A tyrosine on an exposed strand is the landmark of this site on a phage associated protein from Neisseria. A 64-residue minibinder was modelled against it and altered one mutant at a time. Every structure and every effect on binding described here was computed, not measured.

Target sequence: MARRHQRGKRTIRPYRQLPVEVIRAPQFRALSGTAVKVLLYLLSQYTGSNNGNLQAGQTEAASAEIGVSSRAVKAAIKELKDTGFITVSRQGGKNRCSLYALTFFAVDDCGGILDIQATHTFTDDWKTAV

Starting binder: MDFDAEDFAFAARLAQRYYDLYVRRFRRRNDDEDVDVSVDVRVVPRHGDEPVVELSAEVDRYRG

Co-folded model of the target and the binder:
Amino acid sequence: MARRHQRGKRTIRPYRQLPVEVIRAPQFRALSGTAVKVLLYLLSQYTGSNNGNLQAGQTEAASAEIGVSSRAVKAAIKELKDTGFITVSRQGGKNRCSLYALTFFAVDDCGGILDIQATHTFTDDWKTAV
Amino acid sequence: MDFDAEDFAFAARLAQRYYDLYVRRFRRRNDDEDVDVSVDVRVVPRHGDEPVVELSAEVDRYRG
Repeated sequence: MARRHQRGKRTIRPYRQLPVEVIRAPQFRALSGTAVKVLLYLLSQYTGSNNGNLQAGQTEAASAEIGVSSRAVKAAIKELKDTGFITVSRQGGKNRCSLYALTFFAVDDCGGILDIQATHTFTDDWKTAV
Repeated sequence: MDFDAEDFAFAARLAQRYYDLYVRRFRRRNDDEDVDVSVDVRVVPRHGDEPVVELSAEVDRYRG
């Protein structure tokens, strides 16, 4: 709904859809605040066709966007991996960042750059990571 | 069980955090502009699939 008396530019941001099951999951709601911020940062990169090509490896850029330290970002990534909400789709190295996939969406082909195969459906690893 | 008031409240907080990424970027580029964010949450049924929670927002700029 547009605001009354608005004179400036109004911008409608692209909406995001998340499975109801994920939102309601105790495993999701137990995530730390920083883990949620990092997860949302990854989600903000998702186009609908690039799951597996999501980055948090430019820690300074991610840190600035999220407002937390690089160490906190690294800890959040570990938490997200351990809880099964993300998986490593390509292992990073000295001169390249790791790439991640959200486990509640299917892994996309991403032009063949991933270490894992594209999938037709989500894995939902978070359901079994207890 | 249906998406209850607590579920909506949680999703609204999540939506606010999601769109905070855009507000922070905007404010860094436009220091003296006020920004108002109105988030919305709804449950969207899908044919043959689990329903999804839809997060959306309107971002209004003011010149102060």

In the starting model, the binder's second strand paired with the target's backbone at Arg16, Leu18 and Val20, passing that tyrosine, Tyr15. The binder's helix lay against target Ile23, Arg24, Phe28 and Leu40. Below, replaced residues are always the binder's, and the partners they touched are the target's.

The first mutant was L14F/A57W. Leu14 had packed against Phe28 and Leu40, while Ala57 grazed Thr11 and Ile12. In terms of predicted binding, this was a long step backward from the start. No reliable pose emerged. Either aromatic ring may have been too bulky.

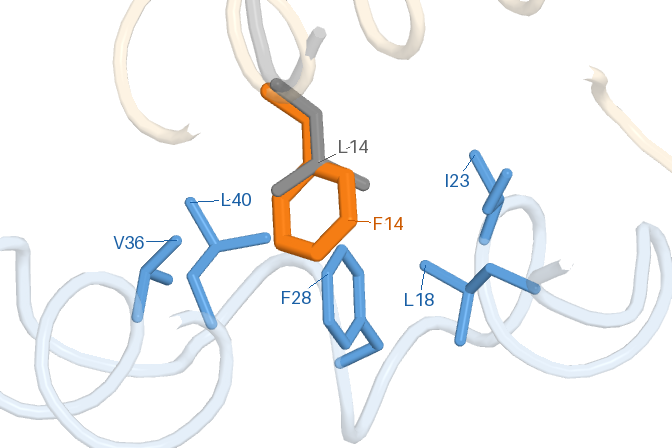
L14F near target Ile23, Phe28 and Leu40, with the old side chain gray, the new one orange and target residues blue. In every panel, a dashed line is a polar contact in that particular model; the text follows the consensus of the predictions, so the two can differ.

In E54N/D60T/R61W, Glu54 had rested on Tyr15 and hydrogen-bonded to Gln17, while Asp60 and Arg61 brushed Lys9 and Gly8. The combination was predicted to worsen binding greatly. The complex could not be modelled with confidence. A shorter asparagine might miss Gln17, but that replacement was not isolated.

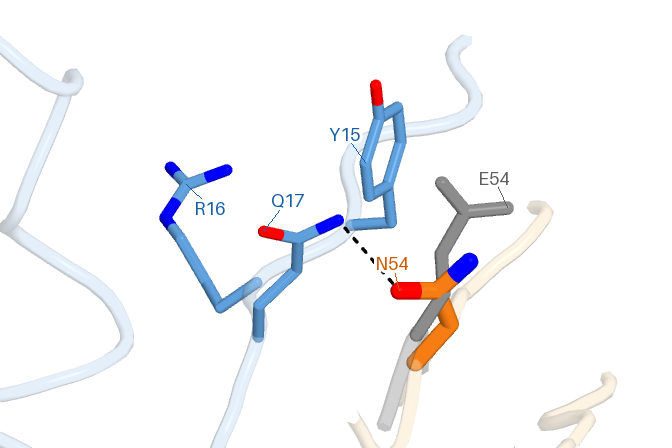
E54N beside target Tyr15, Arg16 and Gln17.

V52F replaced a strand valine lying against Gln17 and Leu18. The starting design was predicted to remain the better binder. Phenylalanine kept only the Gln17 contact. The binder's helix gained contacts with target Tyr41, Ser44 and Gly67 but lost hydrogen bonds to Arg16 and Pro14, suggesting that the ring disturbed how the whole binder sat.

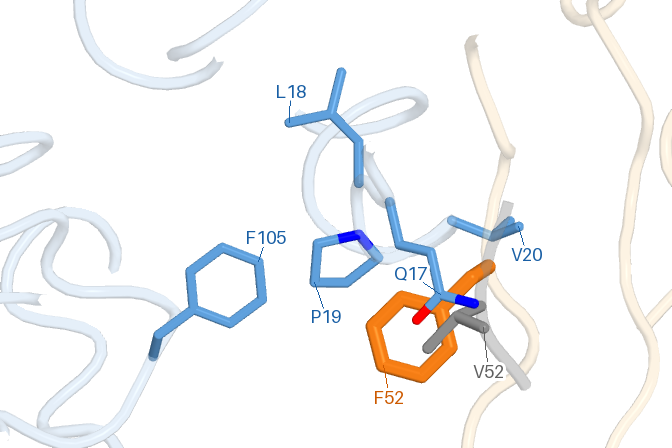
V52F near target Gln17, Leu18 and Pro19.

D7K/R28H/L55M changed Asp7, salt-bridged to Arg24 and Arg29; Arg28, at the fringe of Glu65; and Leu55, backbone-paired with Arg16. This mutant was a much weaker predicted binder, with no trustworthy pose. Lysine facing the target's arginines could have been repelled, although the other replacements may have contributed.

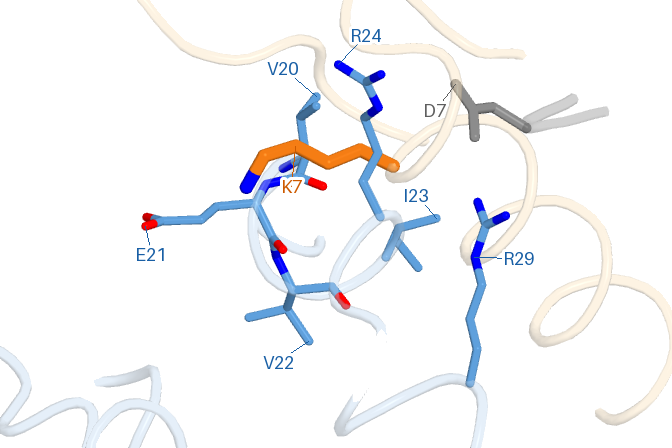
D7K near target Arg24 and Arg29, overlaid on the earlier design's pose.

L55N altered the leucine paired with Arg16 on its own. There was reason to expect far weaker binding, and no dependable pose was found. Asparagine can make the same backbone bonds, so the likely cost was its poorer fit to a strand or the loss of hydrophobic packing.

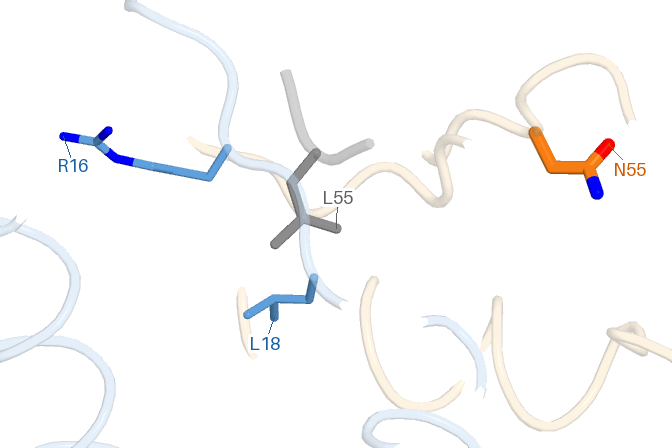
L55N near target Arg16 and Leu18, overlaid on the earlier design's pose.

In E58Q/V59F, Glu58 had lightly touched Arg10, Thr11 and Ile12, and Val59 had skimmed Lys9 and Arg10. Predicted recognition of the target was much poorer, and the binder's placement became uncertain. Such faint contacts explain little, though losing an acid beside this basic stretch may have mattered.

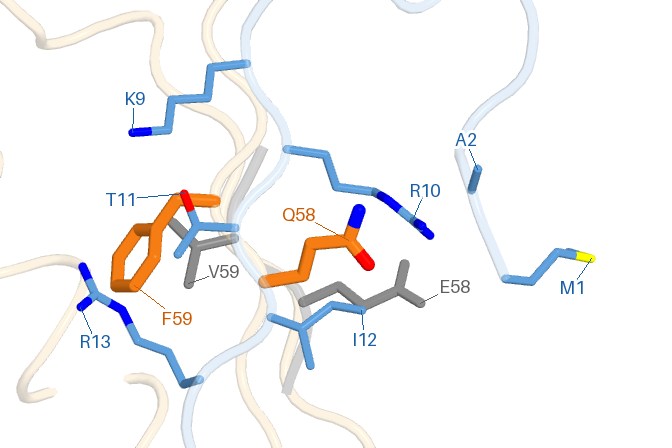
E58Q/V59F along target Lys9 to Arg13, overlaid on the earlier design's pose.

L14N/R28Y/E58A revisited Leu14, on Phe28 and Leu40, along with Arg28 and Glu58, peripheral to Glu65 and Arg10 through Ile12. For predicted binding, it was a large setback, with no credible pose. A polar amide would suit that hydrophobic patch poorly, but its effect could not be separated from the others.

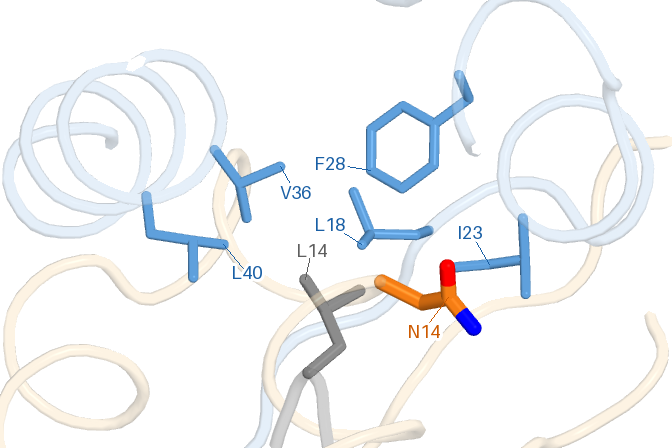
L14N near target Ile23, Phe28 and Leu40, overlaid on the earlier design's pose.

In Y19H/S56A/E58D, Tyr19 had hydrogen-bonded to the Pro14 backbone, Ser56 had touched Tyr15, and Glu58 had grazed Arg10 through Ile12. The computed effect was to worsen binding sharply, leaving no settled pose. Aspartate kept the charge at position 58, so lost charge could not explain this result. Shorter side chains may have missed their partners.

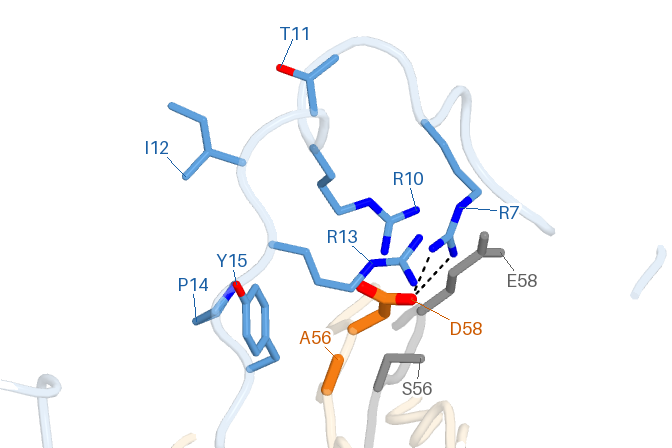
S56A and E58D beside target Arg10 to Tyr15.

V43I enlarged a valine in the binder's first strand that only just reached Val20. The starting design was expected to stay the better binder by a wide margin. The mutant had no convincing pose, which so marginal a contact does not explain.

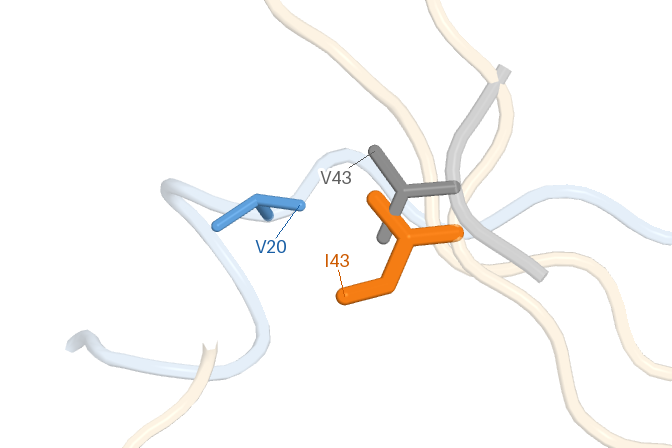
V43I near target Val20.

In R17E/E50R, Arg17 had brushed Val36 and Leu40, and Glu50, in a loop, had no steady partner. The mutant was a stronger predicted binder and became the best design so far. Glu17 packed on Leu40. Arg50 formed salt bridges with Glu21 and Asp124, hydrogen-bonded to the Phe104 backbone and lay against Pro19 and Phe122, despite the like charge of target Lys127 nearby. Arginine plausibly suited this acidic patch better than glutamate, but either charge reversal could have helped.

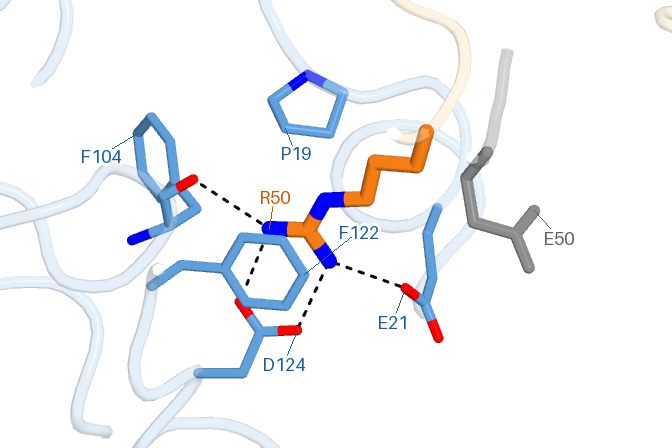
E50R among target Pro19, Glu21, Phe104, Phe122 and Asp124.

A57L was made on that new background, where Ala57 was backbone-bonded to Ile12. There was reason to expect much stronger binding, and the replacement was carried forward. Leu57 paired with Pro14 instead and packed against its ring, while binder Val59 now paired with Ile12. The larger hydrophobic side chain probably settled the strands into a better register. In the binder's helix, Tyr22 gained Pro14, Glu17 formed a salt bridge with Lys37, and Tyr18 moved onto Tyr15, giving up Leu40, Ser44 and its hydrogen bond to Arg16.

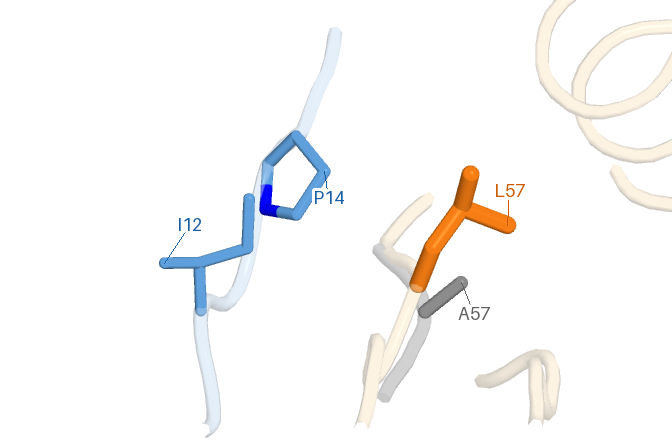
A57L beside target Ile12 and Pro14.

R61Y replaced an arginine that was by then backbone-paired with Arg10. Predicted recognition was essentially intact, and the replacement was not kept. Tyrosine preserved the pairing and added packing on Arg10 and Ile12, so the backbone seemed to matter more here than the side chain.

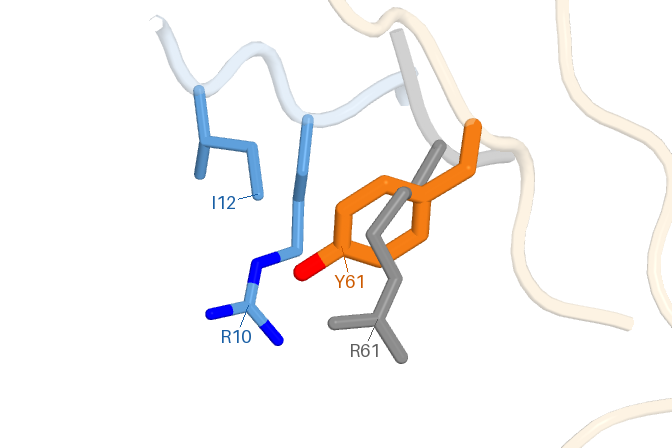
R61Y beside target Arg10 and Ile12.

In Y18F/V59I/R61I, Tyr18 had lain on Tyr15 and Arg16 and hydrogen-bonded to the Tyr15 backbone. Val59 had paired with Ile12 and touched Pro14, and Arg61 had paired with Arg10. In predicted binding, this was neither a gain nor a loss, and it was set aside. Phe18 kept the packing without the hydrogen bond, both isoleucines kept the pairing, and Ile61 added contacts with Arg10 and Ile12. The tyrosine hydroxyl appeared dispensable in this combination.

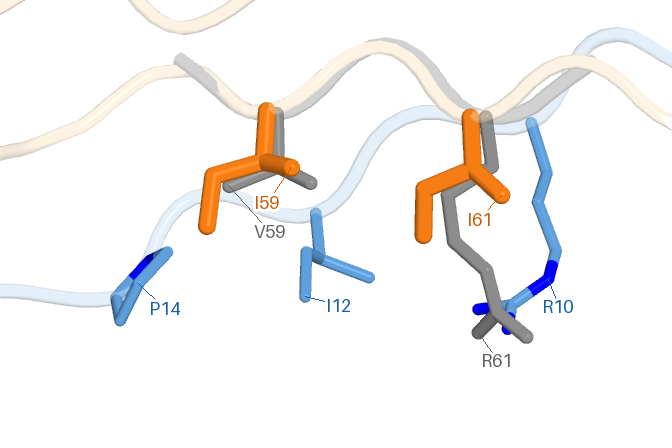
V59I and R61I along target Arg10, Ile12 and Pro14.

D7E/R50D/P51W changed Asp7, bridged to Arg24 and Arg29; Arg50, bridged to Glu21 and Asp124; and Pro51, paired with Val20. Together they were predicted to leave binding about where it was, and were not adopted. Glu7 held Arg24, binder Glu6 took over Arg29, and Trp51 kept Val20. Asp50 had no stable contact. Either the arginine's network mattered less than it appeared to, or another replacement compensated.

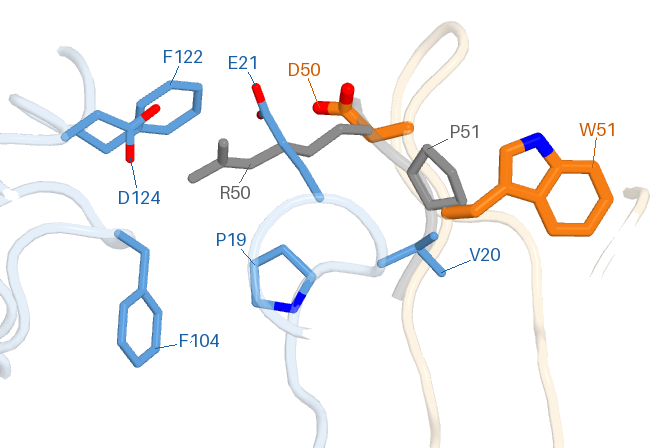
R50D and P51W near target Val20, Glu21 and Asp124.

In E17H/L21I/R63P, Glu17 had bridged to Lys37 and touched Leu40, Leu21 had packed on Tyr41 and Glu65, and Arg63 had sat near the like-charged Arg10. The best design so far was predicted to be outperformed, and this mutant took its place. His17 packed on Lys37 and Leu40 without the salt bridge, Ile21 lay on Leu40 and Tyr41, and Pro63 touched Gly8. Binder Tyr18 also regained Ser44. Better helix packing or relief of repulsion may have helped, but no replacement was tested alone.

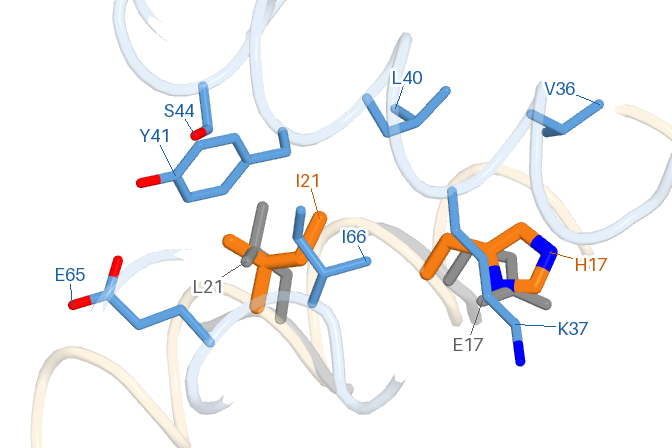
E17H and L21I against target Lys37, Leu40 and Tyr41.

D7E, now by itself, lengthened the aspartate that packed on Arg24 and bridged to Arg24 and Arg29. The mutant was a roughly equal predicted binder and was not retained. Glu7 kept only the Arg24 salt bridge, and binder Glu6 again picked up Arg29. Either acid seemed adequate, perhaps because a neighbour could share the work.

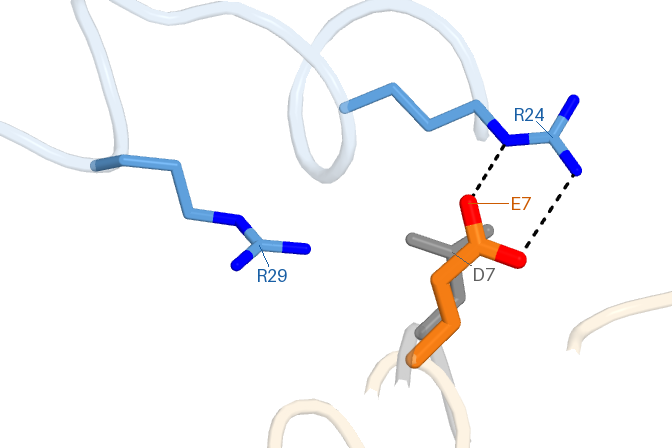
D7E beside target Arg24 and Arg29.

R50W replaced the arginine that engaged Pro19, Glu21, Phe104, Phe122 and Asp124. There was reason to expect far weaker binding, so it was discarded. Tryptophan touched only Glu21, and the binder lost packing on Pro14, Tyr15 and Val20. Since the mutant carrying Asp50 had held up without the arginine's contacts, their loss alone seemed an incomplete explanation. The bulky ring may have unsettled the adjoining strand.

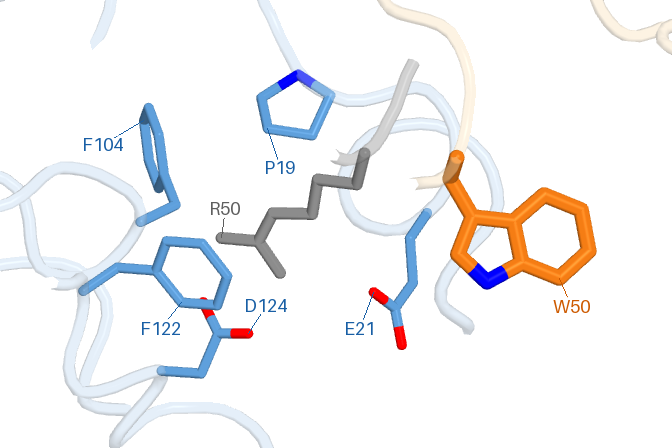
R50W among target Pro19, Glu21, Phe104, Phe122 and Asp124.

The best design overall carried R17H/L21I/E50R/A57L/R63P relative to the start. It was predicted to bind far better, with a confidently modelled interface.

Final binder: MDFDAEDFAFAARLAQHYYDIYVRRFRRRNDDEDVDVSVDVRVVPRHGDRPVVELSLEVDRYPG

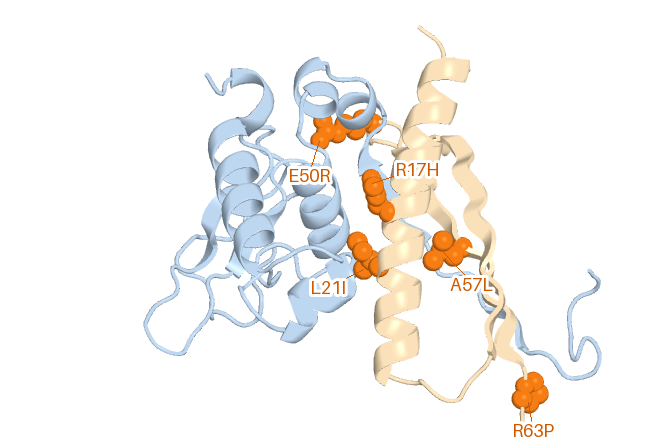
The whole final complex, with the target pale blue, the binder pale orange and side chains differing from the start as orange spheres.

For this target, the predictions favored a long binder strand, positions 51 to 61, paired with the target's backbone from Val20 to Arg10. The clearest gain came from leucine at 57, against target Pro14. Valine was preferred to phenylalanine at 52 and leucine to asparagine at 55, while 61 accepted varied side chains. Hydrophobic binder residues at 3, 10 and 14 covered target Val20, Ile23 and Phe28. An aromatic at 18 lay on Tyr15, and histidine at 17 with isoleucine at 21 suited the surface around Leu40.

The models also favored an acid at binder position 7 facing target Arg24 and Arg29, and arginine at 50 facing Glu21 and Asp124, though that arginine was not shown to be essential. They argued against tryptophan at 50 and isoleucine at 43. Lysine at 7 and phenylalanine or asparagine at 14 also looked worth avoiding, but were seen only alongside other replacements.